The starting design is a nanobody (VHH) that rests on a largely helical surface of actin-related protein 2/3 complex subunit 5 from Rhizoctonia solani, using all three CDR loops and part of its framework.

Target: MADTAFRKIDVDKLEEDVLLATDLYDPDPRGPDGALADAKAKTAQVRTALSKGDTQGALSLILTDPPYGAEAEEAKAVTTSSVFLVLASTKAVDIPNILLSLESEQHDTLMKYLYKGMALQNESTVEVNSSVLLTWHEKLTELAGTGCIVRVMTDRRVV

Starting nanobody: EVQLVESGGGLVQPGGSLTLSCAASGFTFSRYTMAWYRQAPGKKRELVAGIHRSGLEIYMDSVKGRFTISRDNAKNSVYLQMNSLRAEDTAVYYCARYNSNKRTGRTTFHWGQGTLVTVSS

This is the structural model for those sequences.
Amino acid sequence: MADTAFRKIDVDKLEEDVLLATDLYDPDPRGPDGALADAKAKTAQVRTALSKGDTQGALSLILTDPPYGAEAEEAKAVTTSSVFLVLASTKAVDIPNILLSLESEQHDTLMKYLYKGMALQNESTVEVNSSVLLTWHEKLTELAGTGCIVRVMTDRRVV
Amino acid sequence: EVQLVESGGGLVQPGGSLTLSCAASGFTFSRYTMAWYRQAPGKKRELVAGIHRSGLEIYMDSVKGRFTISRDNAKNSVYLQMNSLRAEDTAVYYCARYNSNKRTGRTTFHWGQGTLVTVSS
């Protein structure tokens, strides 16, 4: 199934018709309040799933329709924290099975969060153990290959 | 009716090789992620290798470099080539189809009946 839902881009004009090298903007069609409400709802569901030991279901849920757009920064922060909680809560032995269960788009989304996590550590904004991030990156690269990395590096949407 | 039928198990000496096959029917084979699991006596069933519906593969560290998973969508079959077999590879090997619920994100499995592999002198 093609995932055209995450491409529900409202083509209403960007706030300003100036393309700065640092200003690449693609608004979330849910708007900032909608994206935040969705992120909070998913975070609650993630906590429930983790309490039952369902790390696979938790990850699949939180990697669906992630928040994009510069105006959705609170939703991005909430979602990022939930992703990292799931990654840290997962036994290394379970990672291959979980990755096999995800869709290709979720692999791409997960890779974005892994790079975000690595960037946060480089900026001394530490929320997650670097060894956890590297373990997930290694296994995801084994499954999804360099194609996933290329797609993530060329996708202008930022989580 | 979904059916997964494993074959190719048997008795083999350490260092030997076996090829397991899983013939699938009752579903659109190419749309599903498939895997091989194994269960030794008294142990939990564990993943051995998987092949995603995209065609990409993953292996558990214990078998990496020794086992190769493959699929043939025209024959509705998944295979496990097992080389350099060791005593600890002795187990019942199961073919598995991943069933993902897109609403909940939960994955369940459809299992075959299993095929026994015994690695012994």
């Amino acid at each position: 199934m093609a995932d055209t839902a995450f491409r529900k881009i409202d083509v209403d004009k960007l706030e300003e018709d100036v393309l700065l090298a640092t200003d690449l903007y693609d608004p979330d069609p849910r708007g900032p309040d909608g994206a935040l409400a969705d992120a909070k709802a998913k975070t609650a569901q993630v906590r429930t799933a983790l309490s039952k030991g369902d790390t696979q279901g938790a990850l699949s849920l939180i990697l669906t329709d992630p928040p994009y757009g510069a105006e959705a920064e609170e939703a991005k922060a909430v979602t990022t924290s939930s992703v990292f909680l799931v990654l840290a809560s997962t036994k290394a032995v379970d990672i291959p099975n979980i990755l096999l269960s995800l869709e290709s788009e979720q692999h791409d989304t997960l890779m974005k969060y892994l790079y975000k996590g690595m960037a946060l550590q480089n900026e001394s904004t530490v929320e997650v153990n670097s060894s956890v991030l590297l373990t997930w990156h290694e296994k995801l690269t084994e499954l999804a290959g360099t194609g996933c990395i290329v797609r993530v590096m060329t996708d202008r949407r930022v989580v | 009716e979904v059916q997964l039928v494993e074959s190719g198990g048997g008795l083999v000496q350490p260092g030997g090789s076996l090829t397991l096959s899983c013939a699938a029917s009752g579903f659109t084979f190419s749309r599903y992620t498939m895997a091989w699991y194994r269960q030794a006596p008294g142990k939990k069933r564990e993943l051995v290798a998987g092949i995603h519906r995209s065609g990409l593969e993953i292996y558990m560290d214990s078998v990496k470099g020794r086992f190769t998973i493959s699929r043939d969508n025209a024959k509705n079959s998944v295979y496990l080539q097992m080389n350099s077999l060791r005593a600890e590879d002795t187990a019942v090997y199961y073919c598995a189809r991943y069933n993902s619920n897109k609403r909940t994100g939960r994955t369940t499995f459809h299992w075959g009946q299993g095929t026994l592999v015994t690695v012994s002198s």

All structures and binding outcomes here come from computation, and none is measured. Residues are numbered sequentially along each chain, not by an antibody scheme.

The nanobody's T33, L47, H52, I58 and Y98 gather around target L100, while its Y37 and Y98 hydrogen-bond to target N97. Salt bridges surround this patch, and CDR3 reaches across to target Q56. Each variant is built on, and compared with, the best design so far, called the baseline.

Q: In CDR3, Y98 hydrogen-bonds to target N97 and lies against N97, L100 and S101. What does Y98D do?

A: Predicted affinity is far lower, and no reliable binding pose emerges. A short, charged aspartate probably cannot replace the ring's packing or the hydroxyl's reach.

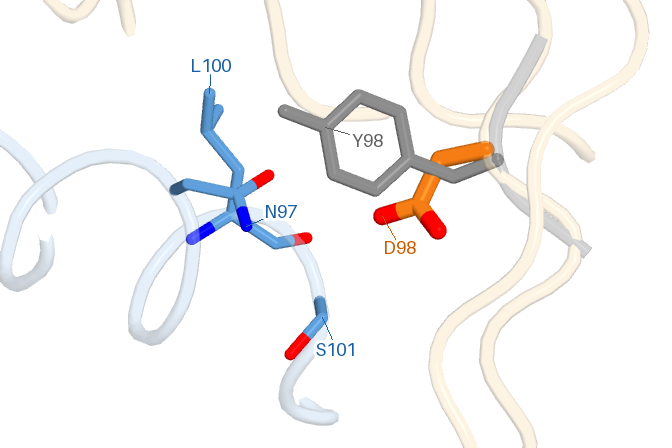
Y98D overlaid on the baseline pose, with the old side chain gray, the new one orange and target N97, L100 and S101 blue. In every panel, a dashed line is a polar contact in that particular model; the text goes by what most predictions agree on, which may be fewer bonds.

Q: T33 in CDR1 rests against target L100. How does T33V fare?

A: It is a much poorer predicted binder, with no dependable placement on the target. Valine is similar in size and should suit a leucine neighbour, so this contact does not explain the loss.

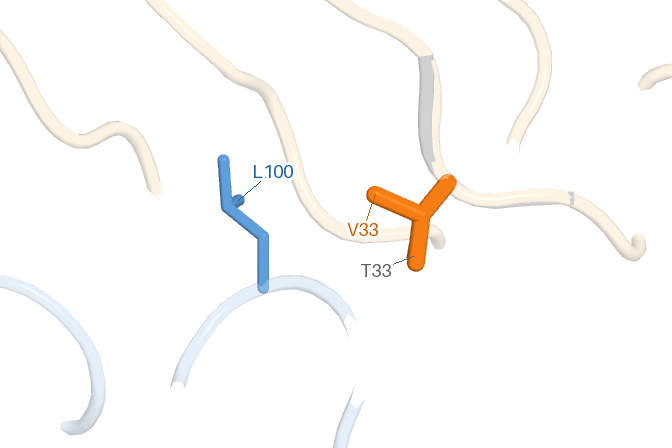
T33V overlaid on the baseline pose beside target L100.

Q: What about F109W, at a CDR3 position that only grazes target N97?

A: It comes out far behind in the prediction, and its pose is uncertain. The larger ring may disturb how CDR3 sits, though so slight a contact offers little evidence.

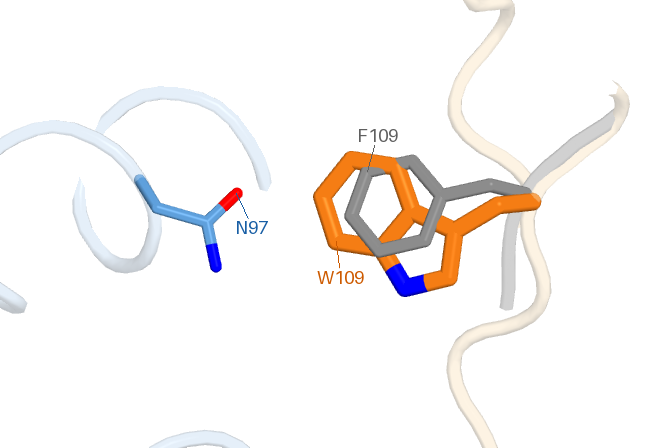
F109W superimposed on the baseline pose near target N97.

Q: G105 in CDR3 hydrogen-bonds through its backbone to target Q56. What follows from G105T?

A: Predicted affinity is much lower, and the nanobody cannot be placed with confidence. Threonine branches right beside the backbone, which may strain this part of the loop.

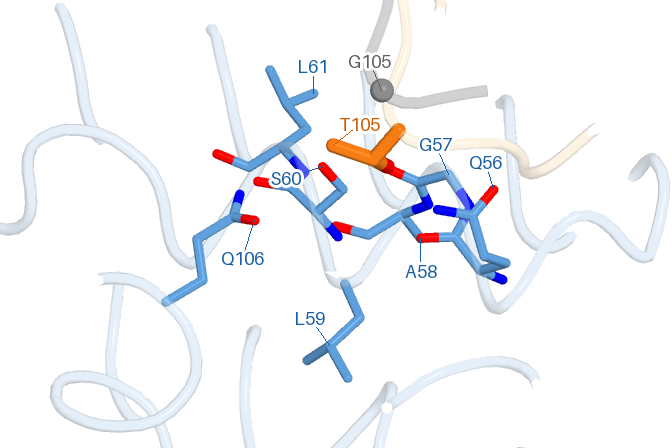
G105T overlaid on the baseline pose, with target Q56 through L61 and Q106.

Q: L56 in CDR2 leans on target L143 and A144. How does L56Y compare?

A: The variant falls far behind in the prediction and lacks a trustworthy pose. A bulky ring may crowd the end of this target helix.

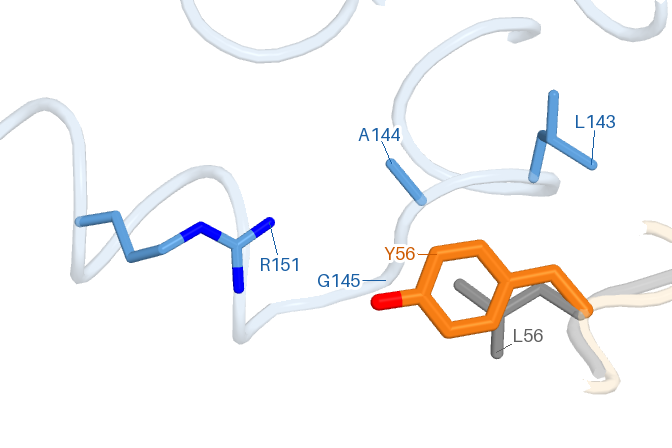
L56Y superimposed on the baseline pose, with target L143, A144, G145 and R151.

Q: And L56V, replacing the same leucine beside target L143 and A144?

A: This too is a far poorer predicted binder with an unsettled pose, so the starting design remains the baseline. Valine is smaller than leucine, so bulk alone cannot be the cause; its branching near the backbone may suit the loop badly.

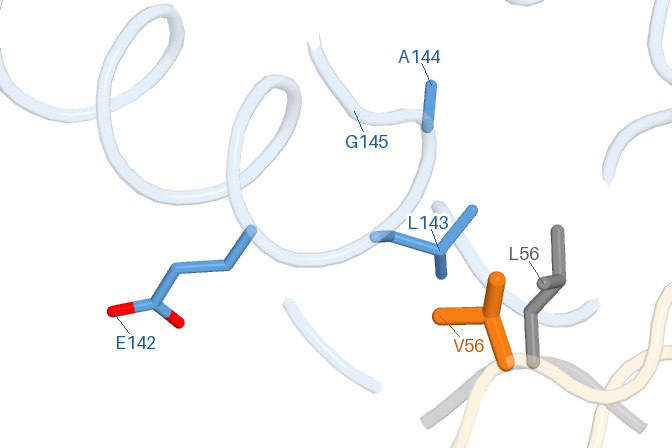
L56V with target E142, L143, A144 and G145.

Q: Back at the nanobody's G105, whose backbone bonds to target Q56, what does G105Y do?

A: Predicted affinity is far higher, and this variant becomes the baseline. Y105 keeps the backbone bond and lays its ring against target S60, L61 and T64, probably covering surface that neither glycine nor threonine can reach. Elsewhere, nanobody I58 gains contact with target K139 and E142, and the backbone of nanobody Y59 hydrogen-bonds to that same E142.

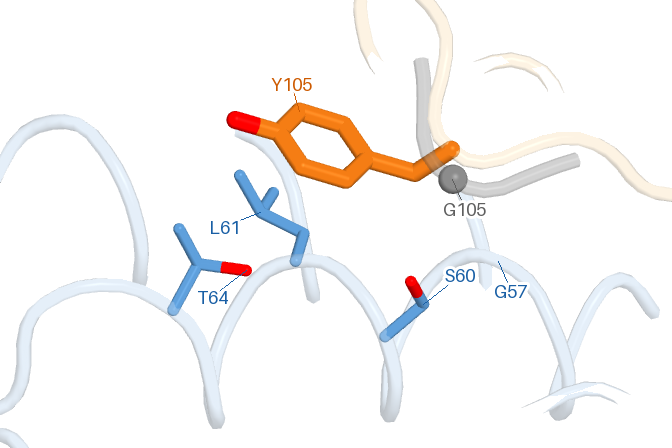
G105Y with target G57, S60, L61 and T64.

Q: R53 in CDR2 forms a salt bridge with target E103. What is the effect of R53K?

A: It gives a better predicted binder, and the substitution joins G105Y in the baseline. Lysine makes the same salt bridge, so the contacts leave the gain unexplained. Arginine's broad tip may simply be harder to accommodate.

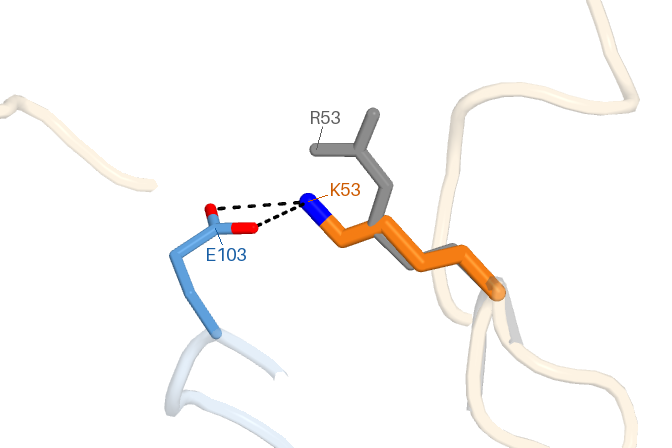
R53K beside target E103.

Q: S54 in CDR2 just brushes target S104. How does S54D turn out?

A: Predicted affinity is about the same, and serine stays. The aspartate lies near the similarly charged target E103, but water at the interface's edge may soften the repulsion.

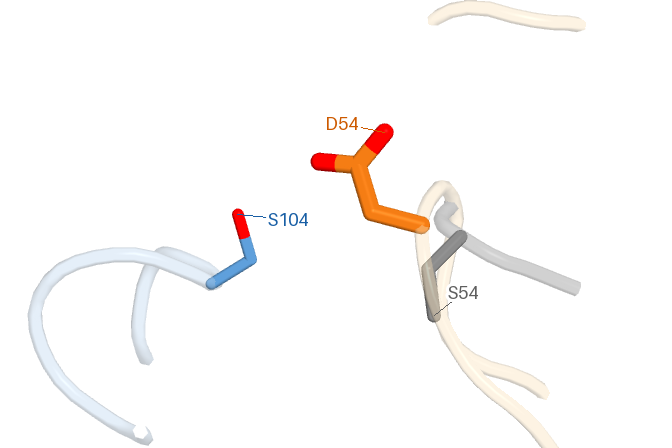
S54D beside target S104.

Q: I58 in CDR2 nestles among target P96, L100, K139, E142 and L143. What happens with I58N?

A: The prediction puts it far behind. The nanobody adopts a different pose, with N58 against target R30 and G31. Isoleucine probably anchors the original pose through hydrophobic packing that a polar amide cannot supply.

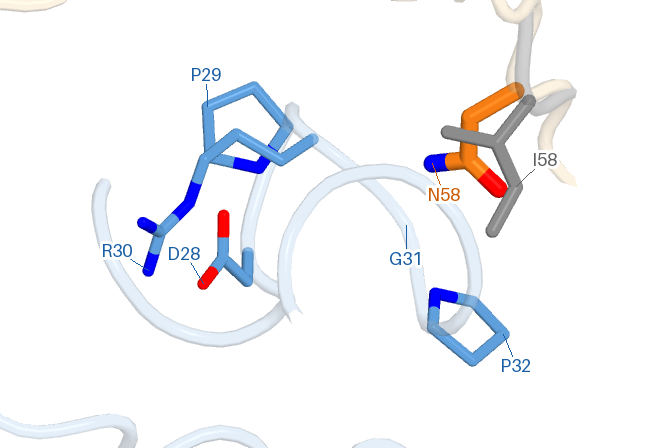
I58N with the earlier binder overlaid on the new pose, beside target D28 through P32.

Q: E57 in CDR2 makes only glancing contact with target E142 and L143. What does E57D do?

A: It comes out roughly level in the prediction and is not kept. Aspartate skims the same residues with the same charge, suggesting that this small change in length matters little.

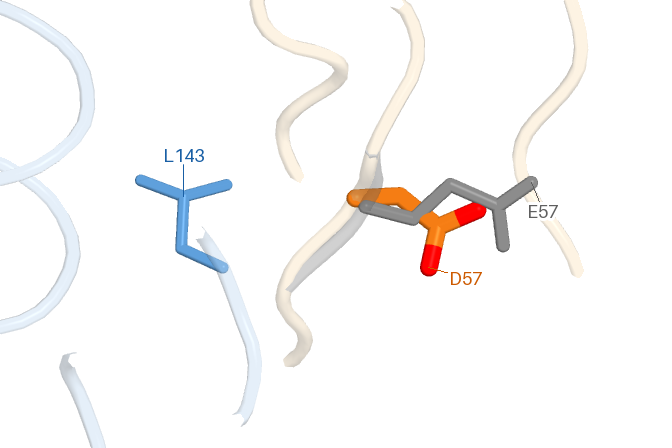
E57D beside target L143.

Q: S100 in CDR3 hydrogen-bonds to the backbone of target S101. How does S100D compare?

A: Predicted affinity hardly moves, and the baseline stands. The hydrogen bond disappears and the new carboxylate sits near target E103. Both changes look unfavorable, so the contacts do not account for the even result.

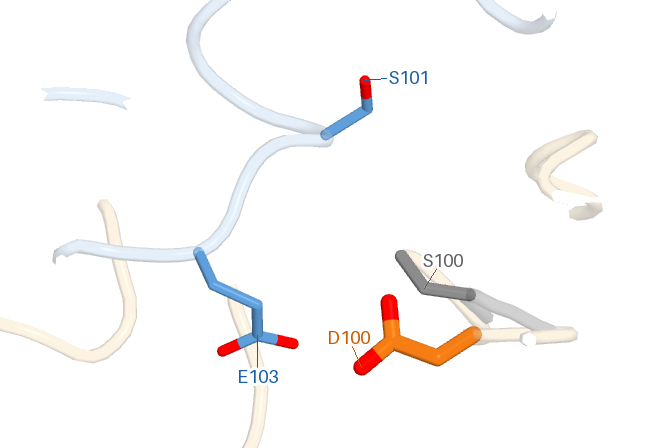
S100D with target S101 and E103.

Q: Returning to the nanobody's S54 and its faint contact with target S104, what comes of S54Y?

A: It is a much poorer predicted binder, without a reliable pose. Since aspartate is tolerated here, the likely difficulty is the size of the ring.

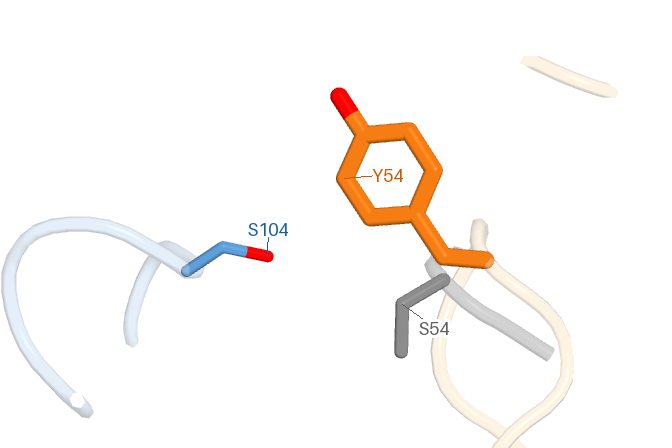
S54Y beside target S104.

Q: T107 in CDR3 hydrogen-bonds to target Q56 through both backbone and side chain, and touches target S101. What about T107R?

A: Predicted affinity is far lower. Arginine keeps the backbone bond and contacts both residues, but trades the side-chain bond to Q56 for one to the S101 backbone. Across the interface, nanobody I58 loses target K139, and nanobody Y59 loses its bond to target E142. The long side chain may nudge the whole binder out of position.

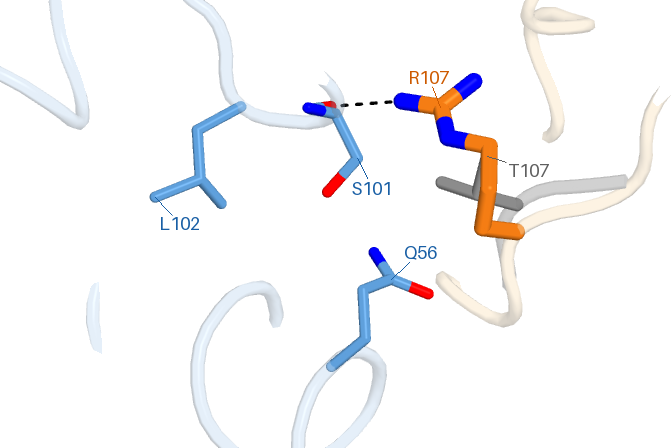
T107R with target Q56, S101 and L102.

Q: The nanobody's L56 still lies against target L143 and A144. How does L56G fare?

A: It comes out ahead in the prediction and enters the baseline alongside G105Y and R53K. Glycine scarcely reaches target L143, so added packing is not the explanation. With tyrosine and valine both faring badly on an earlier baseline, this turn may prefer a backbone shape that glycine adopts most easily.

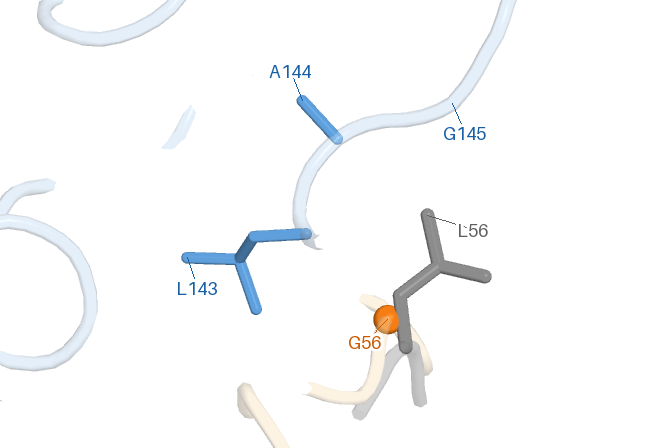
L56G with target L143, A144 and G145.

Q: The nanobody's K53 pairs its charge with target E103. What does K53N do?

A: Predicted affinity is essentially unchanged, so lysine is retained. Asparagine only brushes E103, which suggests that the salt bridge contributes little overall.

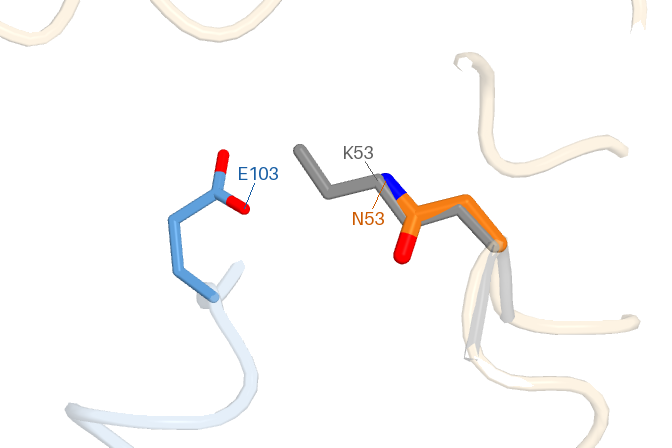
K53N beside target E103.

Q: Which design is best overall?

A: The one carrying R53K, L56G and G105Y. It is a far better predicted binder than the starting design, and its interface is modelled with confidence.

Final nanobody: EVQLVESGGGLVQPGGSLTLSCAASGFTFSRYTMAWYRQAPGKKRELVAGIHKSGGEIYMDSVKGRFTISRDNAKNSVYLQMNSLRAEDTAVYYCARYNSNKRTYRTTFHWGQGTLVTVSS

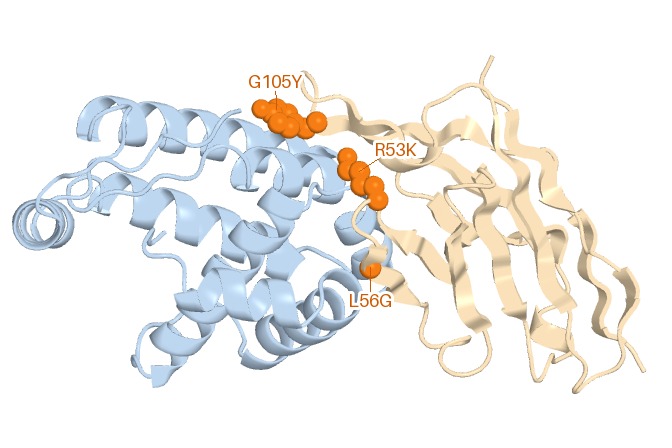
The whole final complex, with the target pale blue, the nanobody pale orange and the side chains that differ from the start as orange spheres.

Q: What does this target want from a binder?

A: The predictions favor hydrophobic cover over target P96, L100 and L143, with hydrogen bonds to target N97. On the nanobody, that means a nonpolar isoleucine at 58, tyrosine at 98 and threonine at 33, supported by Y37, L47 and H52, which go untested here. They also favor an aromatic tyrosine at 105 to reach target S60, L61 and T64, a compact polar threonine at 107, and flexible glycine at 56. At 53, lysine is preferred to arginine, and neutral asparagine does about as well as lysine.

Aspartate is tolerated at nanobody positions 54, 57 and 100, without predicted benefit. The predictions argue against short polar or charged replacements at 58 and 98, threonine at 105, valine at 33 or 56, and added bulk at 54, 56, 107 or 109.